Client: How does a small binder grip a helical surface where greasy leucines and valines lie among charged and polar side chains?

Consultant: It has to cover the former while giving the latter partners or access to water. Our target is an FkbM family methyltransferase from Anaerobiospirillum. All structures and outcomes here are predictions, untested by experiment.

Client: The target sequence is: MSVLDSLNFAEKVLQIALHTNSSKFVTHKNKLEIVMSWLCDEQSKVHFQNELSYLMLKTINRELADQVSPFTKEQWDTEIVARWDEFVKSPQCPKMACKEEELGYLATMLMTTYVAEQYRYGDLVKVNKGDVFIDCGACFGDTALWAYHNGASKVYSFEPSPYNYQVLVENFKANGHDTATAINLAVGDKECKIPFAAAPGMAGASYATADGNIEVDCIVLDDWIEKNKIKPDFLKYDIEGAELEALKGSVKTIQKYRPRMCVCLYHKIEHMWELPIFIKSINPDYEFYCRKNSYHNEFVLYCVDRSATTKAKK

The starting minibinder, with two helices, is: MLSRGDKLIVRVLSRALRKQLKKVEKAESEGDVKKYKKYSRFARIVLDVLIAFLEQAEEENKEERRRRR

Predicted complex (target, then binder):
């Protein structure tokens, strides 16, 4: 037995922590503290702290991690799943189709977007009537349809996956929305073609990777916004790990229009600090909120800049 | 000596530990041996992670002093 095999239980836990999510949080603990200090309400601070404990512990003991999560399976079952039948029968439920093997995925998607309202944070970050909404990572179109239901005047949906894009277009047609606003492009930090992992059944798991089986076109959002003369009110970033690249391509748009934003923080561990820090660096007036919207993932950063409406009186 | 980042991690794990200890107390008052064992094990895991973090912080201090020499 080697010296390492002789280590006691506490030393083995340390080795696991050093090579998992805990290791990254220990290395970047000061950046996490900075992000924590920017959160504008107590609910966000509680969710952020509990999400850190969840992420640190889930690689050690999943049941323990679920106990400390800011959103538990019990809450999901009693607050979200319990309202599913009512939602499906309601006029709010959009006309969406997918393959039979994707029905469970679609149901989960609709639960998080429509029932949990993962892209709404009270009255501070929501779709307002007349909003122009930019939907980065549209998948099957659930977010776009939700945004229209809540009064958006126009939703521009970016989806690089050819399969997801086809489903997105069909769902826009089924709900009477202009299909020209469904856009088969990735959003990133440079105009290029990128390798992309996409196949039937990979819906929400489709992503940019060096080992991709297809190529998709990528644009810079700042250039696209300028070319099409768009004035966005709301940006959503849910792009399977490409959020930082997309934000880097959005700097001029964010600085000029100061839109409300929803940014997924859960696709990479580094996003817990990298995305808030980057966003704050390009607009220090943003107020930050966060919430976990499901017992799995769906940890979202909410950004609002209220200073433009109150500044002039000082 | 704990940095502000160290204090955040300690606070996060201490909150998790307190939650498990409260569940141990509830299981004891209800006479529920299964839950008592489960939440005691969870409390130990959280404490072990906290201790591991503190040991890593000590090792980082030793490495930092070694680089100055």

What about the binder changes A16G/E60Q? A16 rests against target V68, and E60 forms a salt bridge with target K29.

Consultant: Predicted binding is greatly reduced, and no reliable complex emerges. Glycine may loosen the first helix, while glutamine gives up the charge pairing. Either could be responsible.

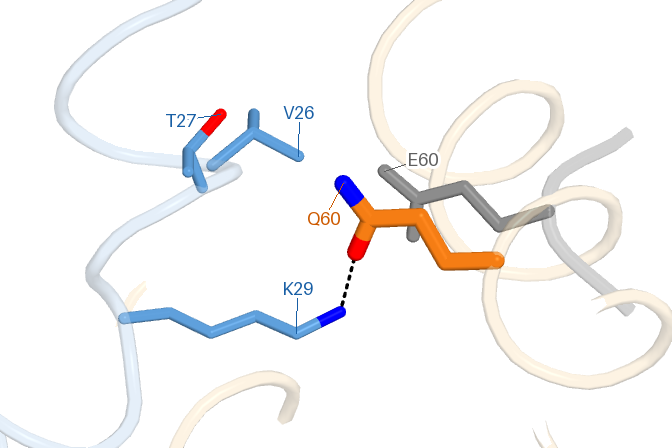
E60Q near target V26, T27 and K29, with the old side chain gray, the new one orange and target residues blue. Each close-up shows one of several predicted models, with close polar atoms joined by dashes; the description keeps to bonds found in a majority of the models.

Client: And L8F/V12I? L8 lies against target L32, E33 and M36, and V12 against target Q49, L52 and S53.

Consultant: Computed binding goes down. Isoleucine keeps the same neighbors and phenylalanine adds target F48 and L52, but binder A16 leaves target V68. Extra bulk may shift the helix.

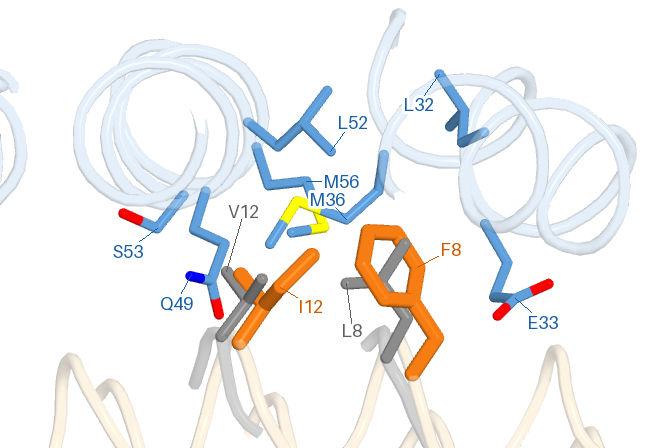
L8F/V12I with target L32, E33, M36, Q49, L52 and S53.

Client: What does L8R/A16F do to that leucine's patch and the alanine's contact with target V68?

Consultant: It is predicted to be strongly deleterious, leaving the binder's placement uncertain. Arginine brings charge to a largely oily patch, and phenylalanine may be too big for alanine's space.

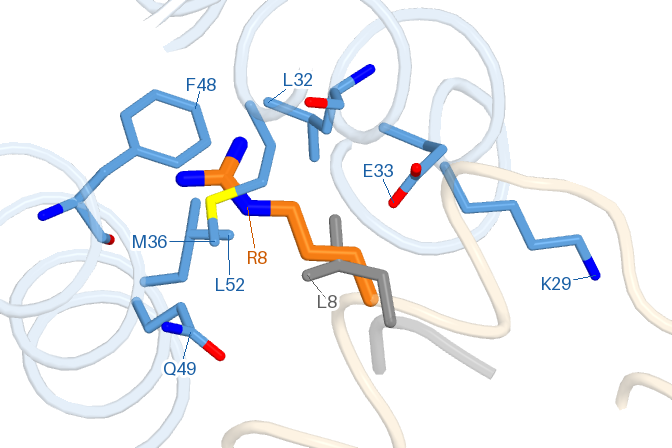
L8R, overlaid on the parent pose, near target L32, E33 and M36.

Client: How about R4K/Q20Y? R4 forms a salt bridge with target E33, and Q20 touches target L64.

Consultant: That brings a large predicted loss. Lysine touches E33 without the bridge. Tyrosine contacts target L64, Q67 and V68 and hydrogen-bonds to L64's backbone, but binder R15 loses its hydrogen bond to target N50. Accommodating the ring may disturb the fit elsewhere.

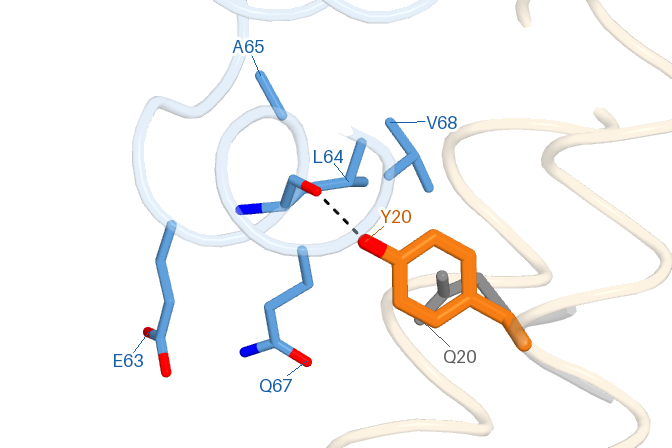
Q20Y beside target L64, Q67 and V68.

Client: And L8E/F42M? L8 sits by target L32, E33 and M36, while F42 covers target E63, L64 and Q67.

Consultant: Computed binding goes down sharply, with no dependable docking. Glutamate could be repelled by E33, and methionine lacks the ring's broad face.

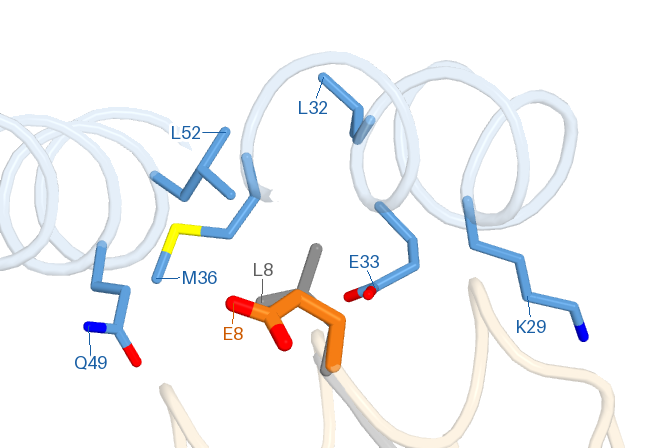
L8E, overlaid on the parent pose, near target L32, E33 and M36.

Client: What of E55I/Q56Y? E55 has no lasting target contact, and Q56 only grazes target L18 and V26.

Consultant: Predicted binding is improved, so this variant becomes the parent sequence. Isoleucine meets target S6 and L7, and tyrosine lies against target L14 and V26. Both plausibly bury more hydrophobic surface, though their contributions cannot be separated.

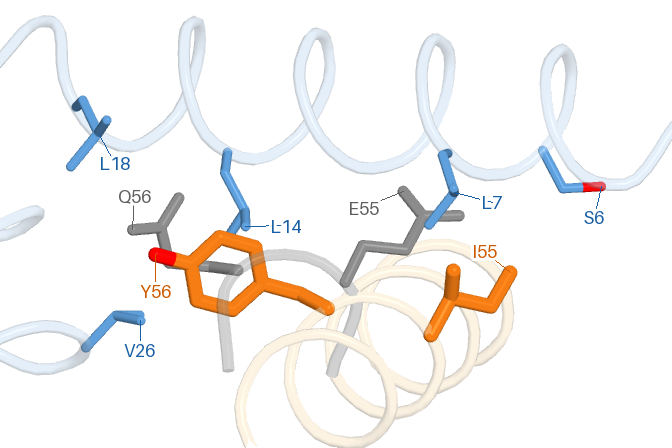
E55I/Q56Y with target S6, L7, L14, L18 and V26.

Client: Then R4G/R11W? R4 pairs with target E33, and R11 hydrogen-bonds to target Q49.

Consultant: This variant is predicted to be harmful. Glycine hardly reaches E33, tryptophan touches Q49 without the hydrogen bond, and binder V12 loses target L52 and S53. The first helix seems less well seated.

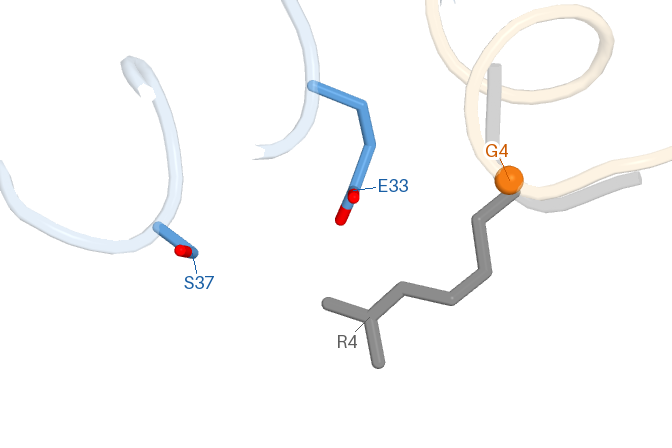
R4G near target E33 and S37.

Client: How does R4K/Q20M fare, replacing the arginine paired with target E33 and the glutamine on target L64?

Consultant: Computed binding goes up, and both changes join the parent sequence. Lysine again touches E33 without a salt bridge. Methionine contacts target L64 and Q67, and binder K23 and Y39 also settle against Q67. Since R4K appeared with Q20Y too, flexible methionine may fit better than a rigid ring, although the parent sequences differed.

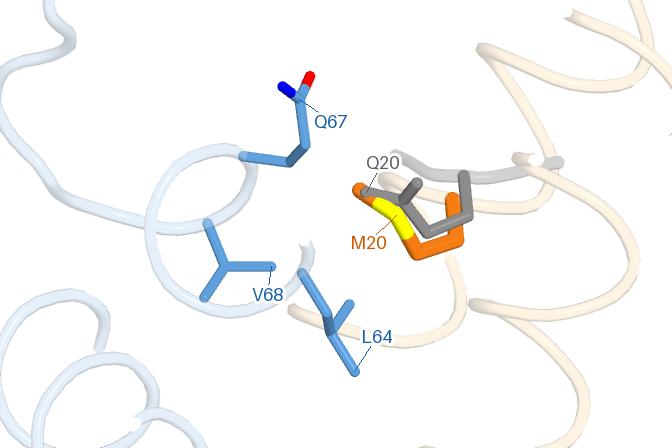
Q20M beside target L64, Q67 and V68.

Client: What about V10A/E59A, where neither residue has a steady target contact?

Consultant: Predicted binding is essentially unchanged, and the parent sequence stays. Neither alanine engages the target, which probably explains the tolerance.

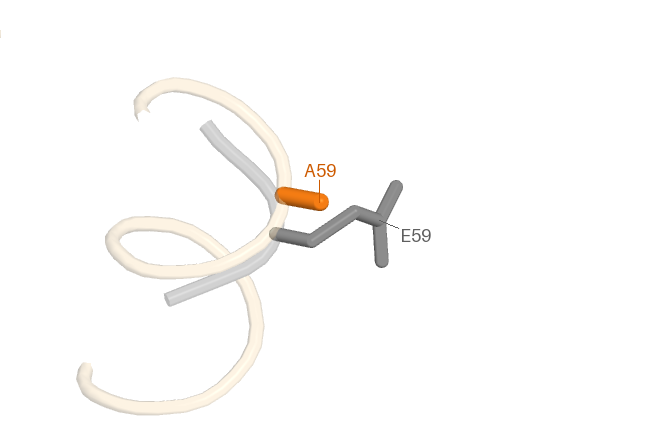
E59A, with no target residue near enough to draw.

Client: And D6S/E59A? D6 forms a salt bridge with target K29, while E59 has no regular partner.

Consultant: The predicted loss is large, and the binder finds no convincing position. E59A was tolerated alongside V10A, so suspicion falls on losing aspartate's charge.

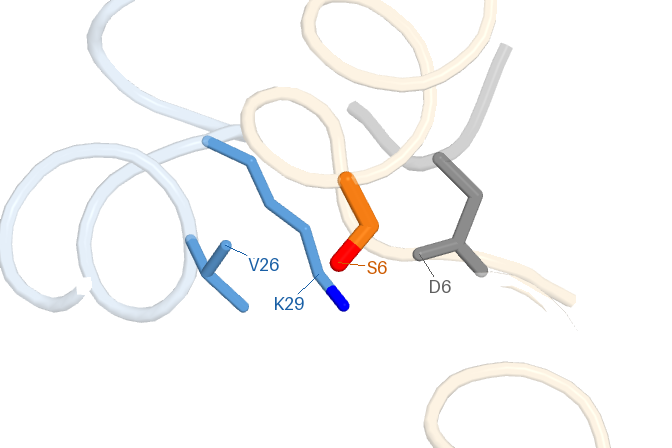
D6S, overlaid on the parent pose, near target V26 and K29.

Client: What happens with E59A/E63A? Neither binder glutamate keeps contact with the target.

Consultant: The pair is predicted to be neutral and is not kept. The alanines make no lasting contacts either, so these charges appear dispensable.

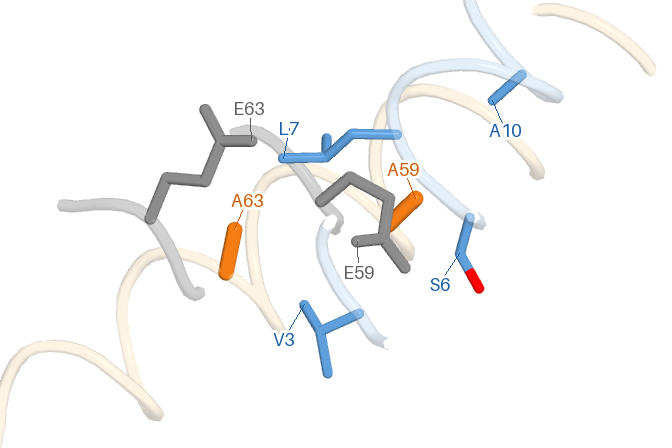
E59A/E63A with target V3, S6, L7 and A10.

Client: And D6S/Y39F? D6 pairs with target K29, and Y39 leans on target Q67.

Consultant: Predicted binding is reduced. Phenylalanine still touches Q67, and serine touches K29 but cannot form a salt bridge. Both variants with D6S suggest that the charge matters, though the contacts do not explain why this loss is smaller.

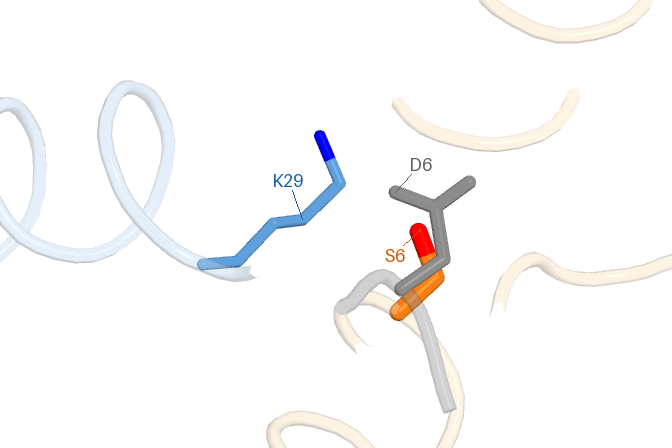
D6S beside target K29.

Client: What about S3T/R69Q? S3 just brushes target K29 and N30, and R69 has no steady contact.

Consultant: It is predicted to be harmless, with no real gain, so the parent sequence stands. Threonine makes the same faint contacts and glutamine stays unengaged, as might be expected of peripheral loop residues.

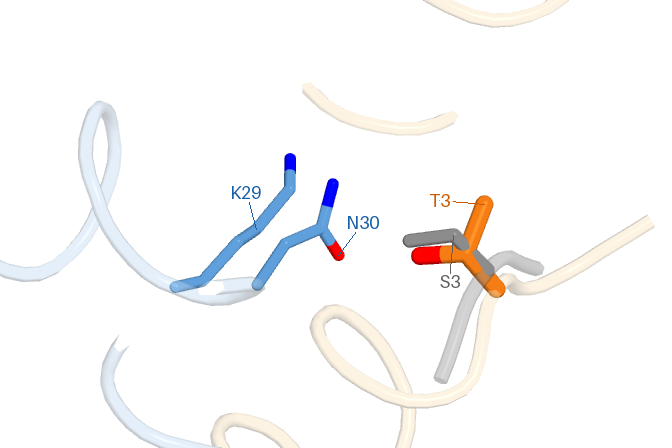
S3T near target K29 and N30.

Client: And L8H/F53Y? L8 now contacts target L32 and E33, and F53 rests on target V26.

Consultant: Computed binding goes down steeply. Histidine adds target M36 and F48, and tyrosine keeps V26, but binder I9 loses contact with target K29 and binder E60 loses its salt bridge there. Polar groups may suit these oily spots poorly, though either change could be the cause.

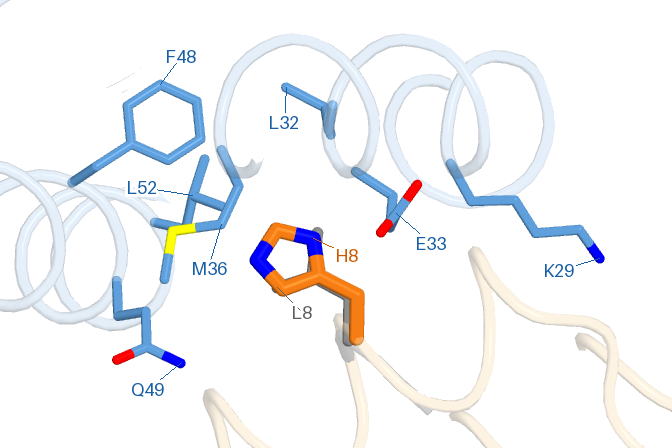
L8H among target K29, L32, E33, M36 and F48.

Client: Which design comes out best overall?

Consultant: The one carrying R4K/Q20M/E55I/Q56Y. Its predicted binding is greatly improved over the start, and its interface is modelled with confidence: MLSKGDKLIVRVLSRALRKMLKKVEKAESEGDVKKYKKYSRFARIVLDVLIAFLIYAEEENKEERRRRR

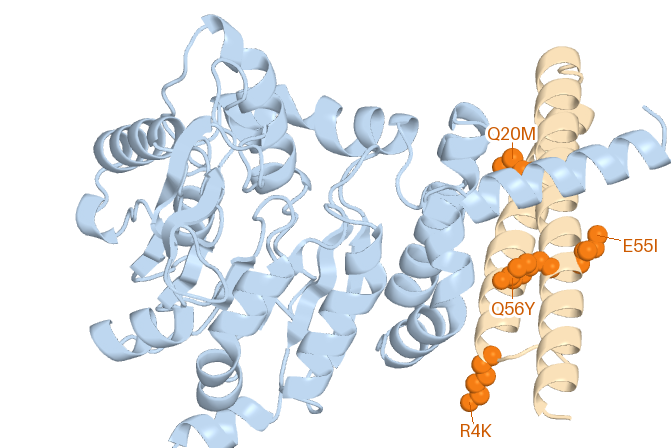
The final complex, with the target pale blue, the binder pale orange and the changed side chains as orange spheres.

Client: So what does this target want from a binder?

Consultant: The predictions favor a hydrophobic face with well-placed polar partners. On the binder's first helix, aliphatic L8, I9, V12 and L13 cover target L32, L52 and M56, small A16 meets target V68, and flexible M20 lies on target L64 and Q67. On the second, aromatic F42 covers target L64, while F53 and Y56 share target V26, with Y56 also on target L14. I55 arrived with Y56, but is not among the final design's main contacts.

The predictions also favor acidic binder residues at 6 and 60 for target K29, with binder R15 hydrogen-bonding to target N50 and binder K38 pairing with target E63. Binder positions 3, 10, 59, 63 and 69 look tolerant.

They disfavor removing the charges facing K29, charged or ring side chains at binder position 8, glycine or phenylalanine at 16, and tyrosine at 20. These lessons are inferences from paired changes, and several variants show that adding contacts at one position need not improve predicted binding.